# Substitutions in a minibinder against a nuclear transport factor 2 family protein

The target is a nuclear transport factor 2 family protein from Rhodanobacteraceae.

Target sequence: MMALTVATWHEIVRTRDARRLVDLLAEDVVFHSPVVHTPQRGKAITTQYLAAALHVLGNDTFRYLREICGDRDAVLEFQLELDGIEVNGVDMMRWDGEGRITEFKVMLRPLKAVNLVHAKMGEMLQASRHVAGTPEAEAAYRSTASDGKGQPA

Starting binder: DNLREAERMYRVARRILEERNLSRRLREYGEVLIAFLESFLDRGSTSPLAMEFLREMGRDFLEDVREEQ

All structures here are computed, so every effect on binding is a prediction rather than a measurement.

## Round 1: glutamate 28 to aspartate, alanine 35 to aspartate, leucine 49 to lysine

Problem: Do these substitutions make the binder stick better?

Solution: No, predicted binding is far worse. Binder Leu49 rests against target His55 and Lys120, whereas lysine makes only glancing contacts. Asp35 trades a backbone hydrogen bond to target Gln126 for a bond to target Gln48, and Asp28 keeps glutamate's partners. Adding charges at nonpolar positions may be costly, though no single substitution can be blamed.

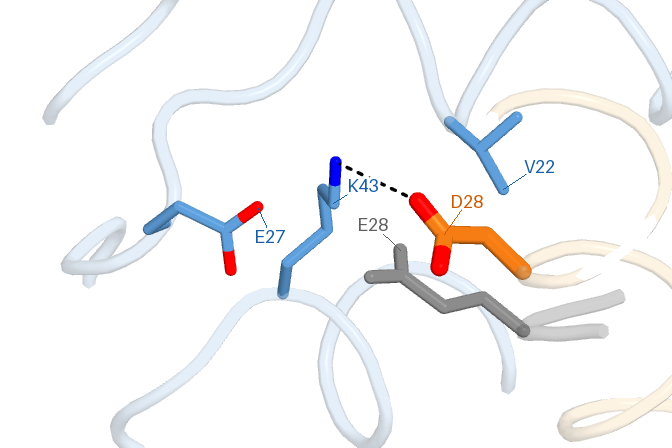
Glutamate 28 to aspartate, with the old side chain gray, the new one orange, and target Val22, Glu27 and Lys43 blue. These views use one predicted model apiece and draw its polar contacts as dashes; a bond that most other predictions lack is treated as absent in the text.

## Round 2: tyrosine 29 to tryptophan

Problem: Does this variant bind more tightly than the running best, still the starting binder?

Solution: No, modelled binding is essentially unchanged. The larger ring keeps target Ala18 and Arg19 and adds target Val22, Thr47 and Ala51. Elsewhere, a hydrogen bond to target His55 and a salt bridge to target Arg19 disappear, perhaps offsetting that packing.

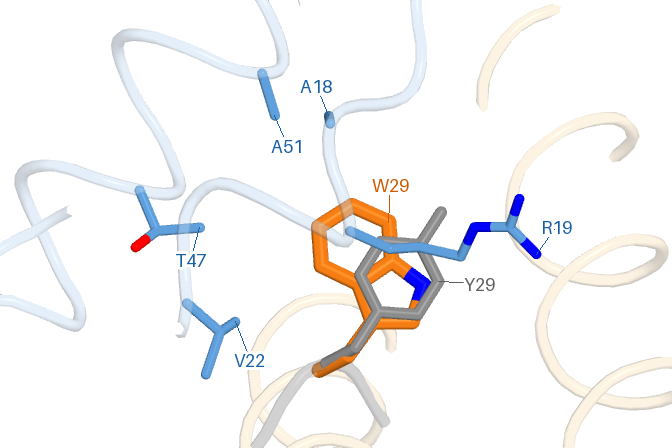
Tyrosine 29 to tryptophan, with target Ala18, Arg19, Val22, Thr47 and Ala51.

## Round 3: tyrosine 29 to phenylalanine, leucine 41 to lysine, arginine 43 to tyrosine

Problem: How does this combination change affinity?

Solution: It is predicted to lower it sharply. Binder Phe29 packs as tyrosine does, and position 41 has no lasting target contact either way. Tyr43 loses arginine's hydrogen bonds to the backbone of target Gly122 and Leu125, and the binder shifts on the target. The individual effects cannot be separated.

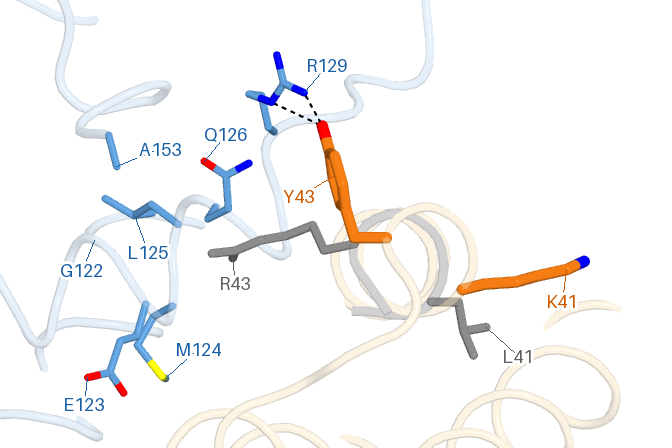
Arginine 43 to tyrosine and leucine 41 to lysine, with target Gly122, Leu125, Gln126 and Arg129.

## Round 4: aspartate 64 to valine

Problem: Does valine here, in the binder's third helix, improve binding?

Solution: No, computed binding is much worse. Valine still touches target Arg19 but cannot form aspartate's salt bridge with it. No other contact changes, which suggests that the negative charge is what matters.

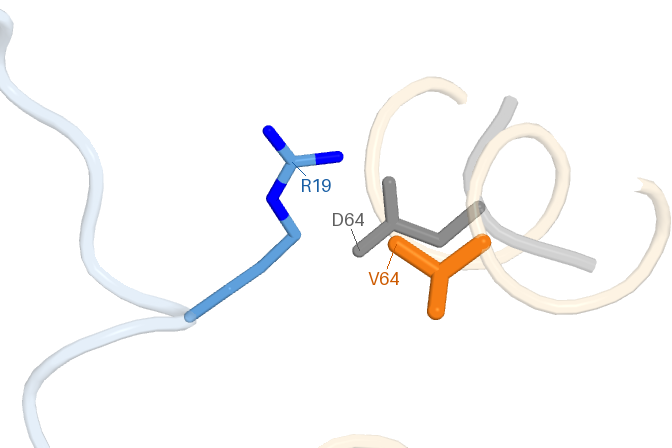
Aspartate 64 to valine, beside target Arg19.

## Round 5: arginine 24 to histidine, glutamate 28 to leucine, phenylalanine 36 to tyrosine

Problem: Is this variant a tighter binder than the running best?

Solution: No, predicted binding is far weaker. His24 reduces a salt bridge with target Glu27 to a hydrogen bond, and Leu28 replaces one with target Lys43 by packing. Tyr36 bonds to the backbone of target Gln48 but leaves target Ala52. Both the lost charge pairs and the added hydroxyl could contribute.

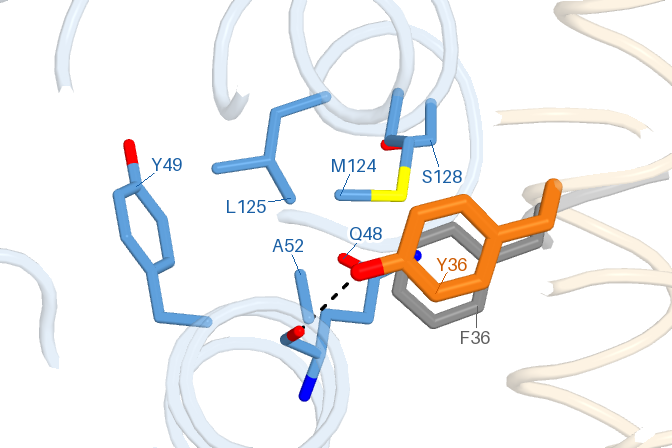
Phenylalanine 36 to tyrosine, with target Gln48, Ala52, Met124 and Leu125.

## Round 6: serine 39 to arginine

Problem: What does arginine here, in the binder's second helix, do to affinity?

Solution: It is predicted to raise it. Serine touches target Gln126 and bonds to its backbone. Arginine instead hydrogen-bonds to target Gln48 and the backbone of target Leu125, also lying against that leucine. Its length and multiple donors plausibly let it hold two target helices at once. This variant becomes the running best.

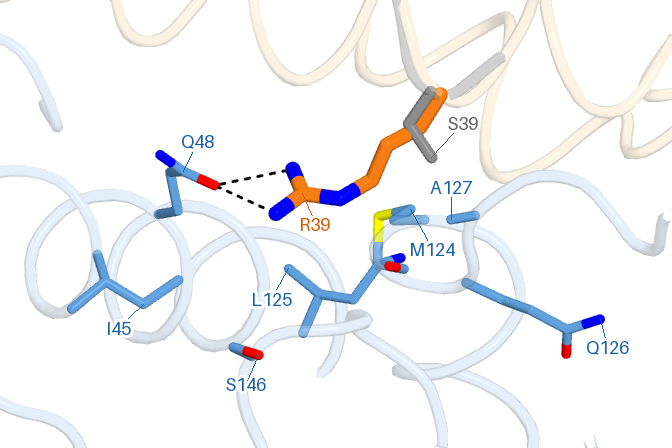
Serine 39 to arginine, with target Gln48, Leu125 and Gln126.

## Round 7: arginine 25 to serine, alanine 50 to valine, aspartate 60 to arginine

Problem: Would you expect these substitutions to help the binder stick?

Solution: Yes, modelled binding improves. Binder Asp60 sits near the similarly charged target Asp17. Arginine turns that into a salt bridge and bonds to the backbone of target Arg16, despite lying near positive target Arg19. Val50 packs against target Glu123 and Met124, which alanine only grazes, while Ser25 holds target Asp23 by a hydrogen bond in place of a salt bridge.

Charge matching and fuller packing may both help, but neither is tested alone. All three substitutions join Arg39 in the running best.

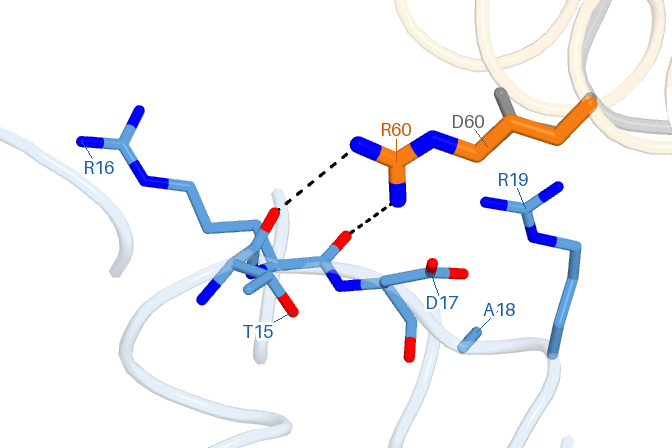
Aspartate 60 to arginine, with target Arg16, Asp17 and Arg19.

## Round 8: tyrosine 29 to phenylalanine, leucine 49 to phenylalanine, arginine 60 to tryptophan

Problem: Does this variant bind more tightly than the new running best?

Solution: No, predicted binding is about the same. Trp60 gives up the salt bridge but lies along target residues 16 to 19, possibly compensating. Phe49 keeps target His55 and Met124 and exchanges target Lys120 and Glu123 for Val56. Phe29 retains tyrosine's contacts.

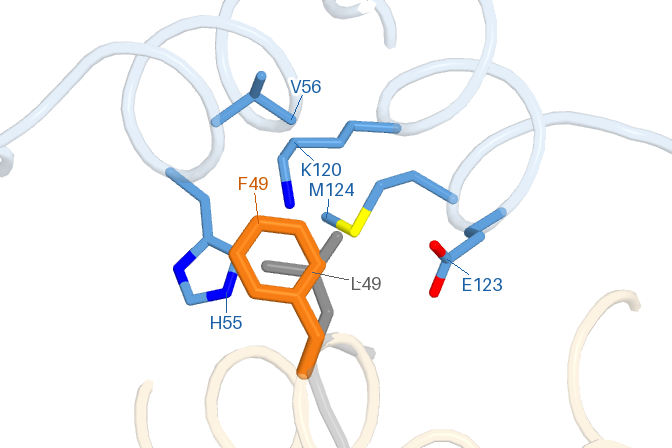
Leucine 49 to phenylalanine, with target His55, Val56, Lys120, Glu123 and Met124.

## Round 9: tyrosine 29 to phenylalanine, leucine 49 to threonine, glutamate 52 to methionine

Problem: How does affinity respond to this set?

Solution: Computed affinity falls. Thr49 keeps target His55 but loses leucine's packing against target Lys120, Glu123 and Met124. Met52 lets go of target His55, and Phe29 keeps its partners. A short, polar residue probably covers too little surface at 49, although that effect is not isolated.

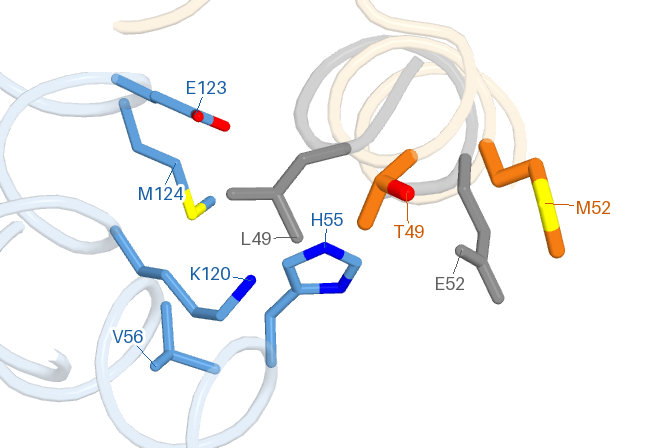
Leucine 49 to threonine and glutamate 52 to methionine, with target His55, Lys120, Glu123 and Met124.

## Round 10: arginine 43 to alanine

Problem: Does trimming this side chain improve binding?

Solution: No, predicted binding stays roughly where it is. Alanine loses the hydrogen bonds to the backbone of target Gly122 and Glu123 and touches only target Ala127. Those bonds apparently add little, perhaps because water can satisfy the same groups.

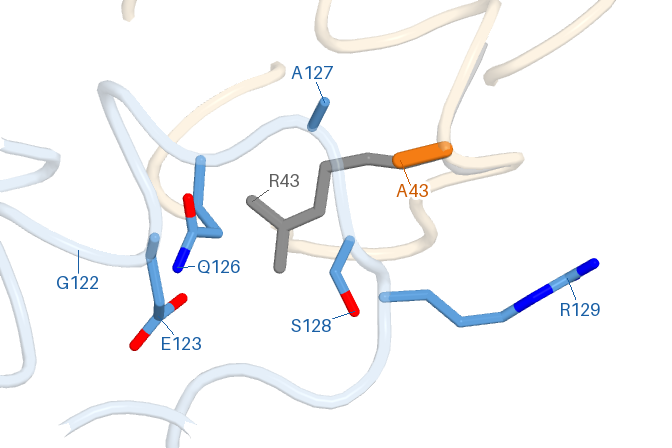
Arginine 43 to alanine, with target Gly122, Glu123, Ala127 and Ser128.

## Round 11: glutamate 63 to tyrosine

Problem: Does the tyrosine variant hold the target more tightly?

Solution: No, modelled binding is essentially unchanged. A salt bridge with target Arg19 gives way to a faint contact. Compare round 4: two binder acids pair with the same arginine, yet Asp64 seems to matter much more than Glu63.

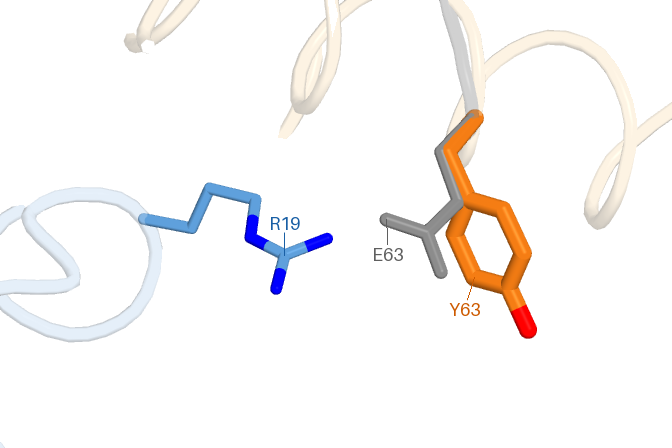
Glutamate 63 to tyrosine beside target Arg19, with the old binder overlaid on the new pose.

## Round 12: phenylalanine 53 to tyrosine

Problem: How does one added hydroxyl change affinity?

Solution: It lowers predicted affinity greatly. Both rings contact target Ala51, His55 and Met124, although binder Arg60 loses its bond to the backbone of target Arg16. The contacts do not readily explain so large a drop; the hydroxyl may lack room or a bonding partner.

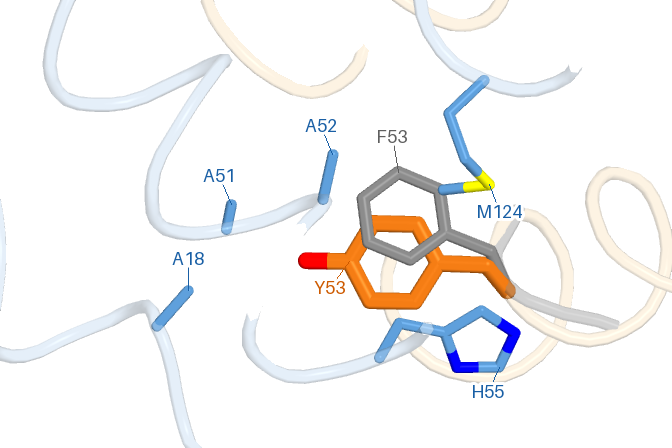
Phenylalanine 53 to tyrosine, with target Ala51, His55 and Met124.

## Round 13: glutamate 52 to alanine

Problem: Does alanine here make the binder stick better?

Solution: No, computed binding stays about level. Glutamate leans on target His55, while alanine hardly reaches it, so this contact appears dispensable. That points toward position 49 as the likelier source of the loss in round 9.

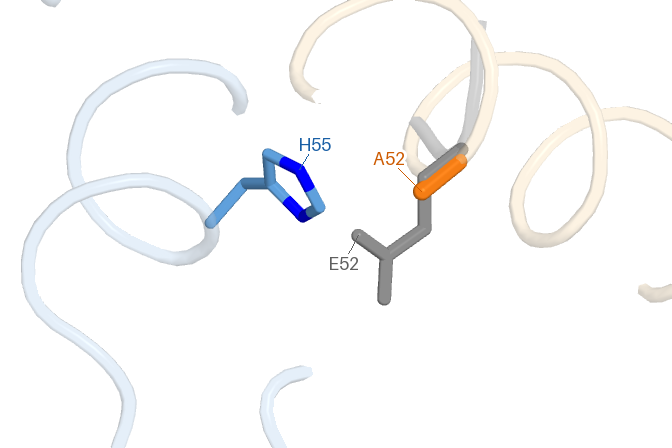
Glutamate 52 to alanine, beside target His55.

## Round 14: phenylalanine 36 to valine, arginine 43 to lysine, glutamate 52 to alanine

Problem: Is binding tighter than in the running best?

Solution: No, it is predicted to be far weaker. Val36 keeps target Gln48 but loses target Ala52 and Leu125. Lys43 and binder Ala52 only brush the target, and binder Leu49 parts from target His55. Since positions 43 and 52 each tolerate alanine, the missing ring at 36 is the leading suspect.

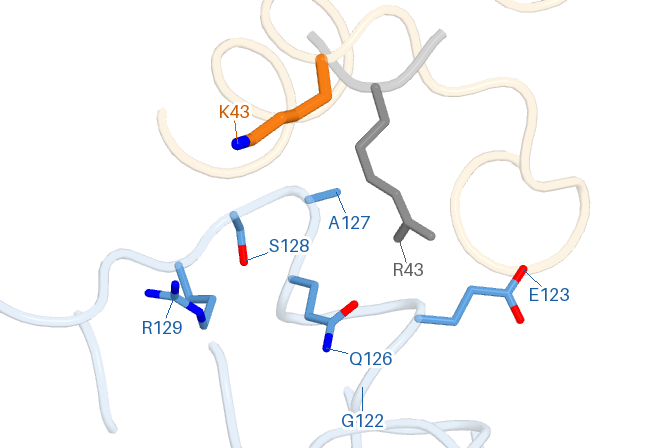
Arginine 43 to lysine, with target Gly122, Glu123, Gln126 and Ala127.

## Round 15: phenylalanine 36 to tyrosine, arginine 39 to histidine, valine 50 to phenylalanine

Problem: What happens to affinity with these three rings?

Solution: Modelled affinity drops steeply. Tyr36 again bonds to the backbone of target Gln48 and leaves target Ala52. His39 lacks arginine's bonds to target Gln48 and Leu125, and Phe50 keeps target Met124 but loses Glu123. Any could contribute, though the echo of round 5 casts suspicion on Tyr36.

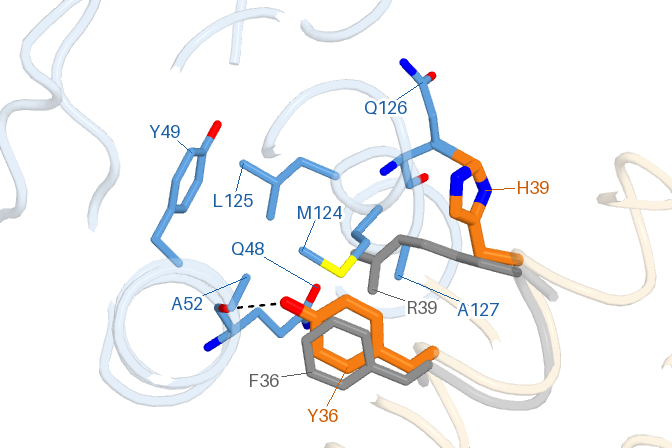
Phenylalanine 36 to tyrosine and arginine 39 to histidine, with target Gln48, Ala52, Leu125 and Gln126.

## Round 16: tyrosine 29 to phenylalanine, arginine 43 to alanine, leucine 49 to phenylalanine

Problem: In your view, does this combination improve binding?

Solution: No, predicted binding hardly moves. Phe29 preserves tyrosine's packing, Ala43 drops arginine's hydrogen bonds, and Phe49 again keeps target His55 and Met124 while reaching Val56. This fits rounds 8 and 10, suggesting that position 49 accepts either large hydrophobic residue.

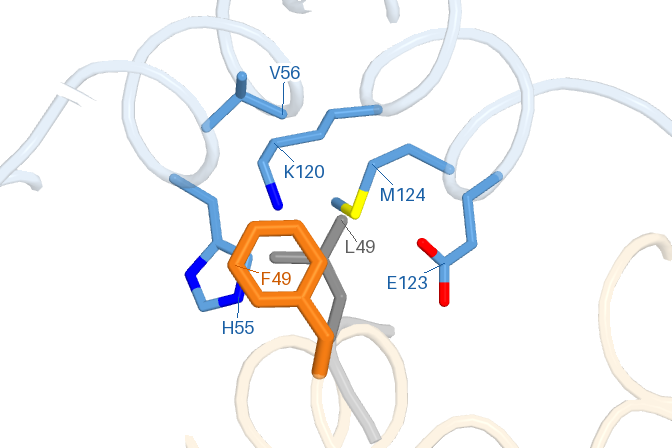
Leucine 49 to phenylalanine, with target His55, Val56 and Met124.

## Round 17: phenylalanine 53 to histidine

Problem: Does the histidine variant bind more tightly?

Solution: No, computed binding is essentially unchanged. Histidine preserves the contacts with target Ala51, His55 and Met124. Because this smaller polar ring is tolerated, tyrosine's penalty more likely reflects its length than polarity alone.

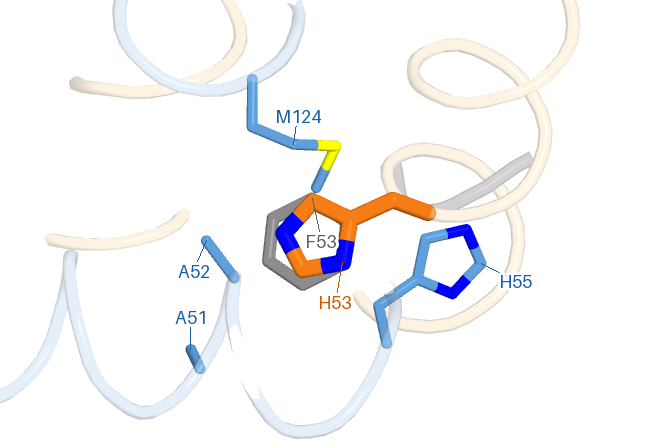
Phenylalanine 53 to histidine, with target Ala51, His55 and Met124.

## Round 18: aspartate 42 to glutamate, arginine 43 to glutamine, aspartate 64 to leucine

Problem: How do these substitutions affect affinity?

Solution: They are predicted to lower it. Position 42 goes from marginal contact to nothing steady, and Gln43 loses arginine's hydrogen bonds. Leu64 touches target Arg19 without the salt bridge, a plausible cause given round 4, although binder Arg60 also loses contacts.

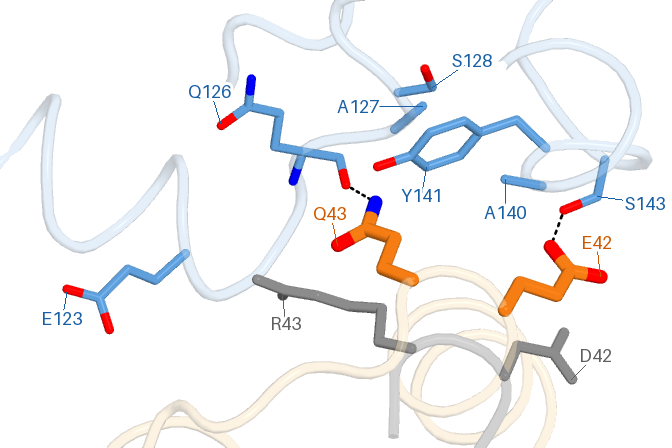
Arginine 43 to glutamine and aspartate 42 to glutamate, with target Glu123, Gln126, Ala127 and Ser128.

## Round 19: glutamate 28 to tyrosine, arginine 39 to tyrosine, arginine 43 to methionine

Problem: Does this set make the binder stick better?

Solution: No, modelled binding is worse. Tyr28 gains packing and a bond to the backbone of target Ala44 but forfeits the salt bridge with target Lys43. Tyr39 bonds to the backbone of target Gly122 and no longer links target Gln48 to Leu125. Met43 makes no lasting contact. Given round 10, positions 28 and 39 are the likelier causes.

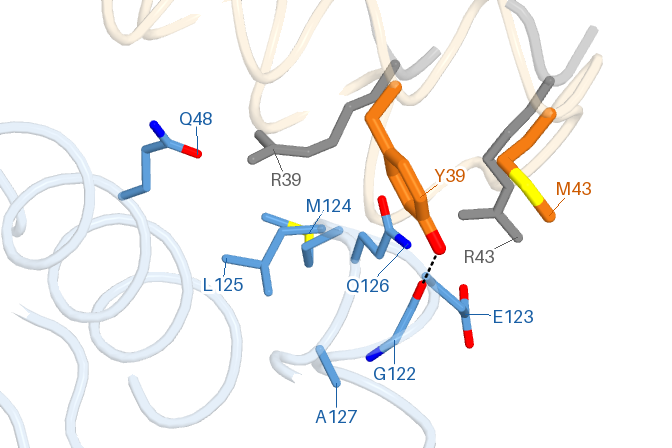
Arginine 39 to tyrosine and arginine 43 to methionine, with target Gln48, Gly122 and Leu125.

## The resulting design

The best design overall comes from round 7 and is predicted to bind better than the start. It carries arginine 25 to serine, serine 39 to arginine, alanine 50 to valine and aspartate 60 to arginine.

Final binder: DNLREAERMYRVARRILEERNLSRSLREYGEVLIAFLERFLDRGSTSPLVMEFLREMGRRFLEDVREEQ

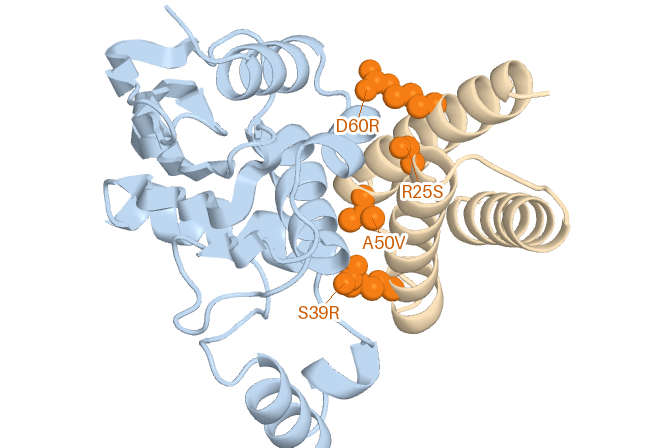
The final complex, with the target pale blue, the binder pale orange and the substituted side chains as orange spheres.

## What this target wants from a binder

The predictions favor a hydrophobic center set against target Ala51, Ala52, His55, Met124 and Leu125. On the binder, that means phenylalanine at 36, phenylalanine or histidine at 53, and leucine or phenylalanine at 49. Around it, they favor Arg39 to link target Gln48 and Leu125, and Asp64 to pair with target Arg19. Binder Ser25, Val50 and Arg60 are favored as a group, while positions 29, 43, 52 and 63 each tolerate some change.

The predictions most clearly disfavor tyrosine at binder position 53 and a hydrophobic replacement for Asp64. Less certainly, because the evidence comes from combinations, they argue against tyrosine or valine at 36, lysine or threonine at 49, and giving up Glu28 or Arg39.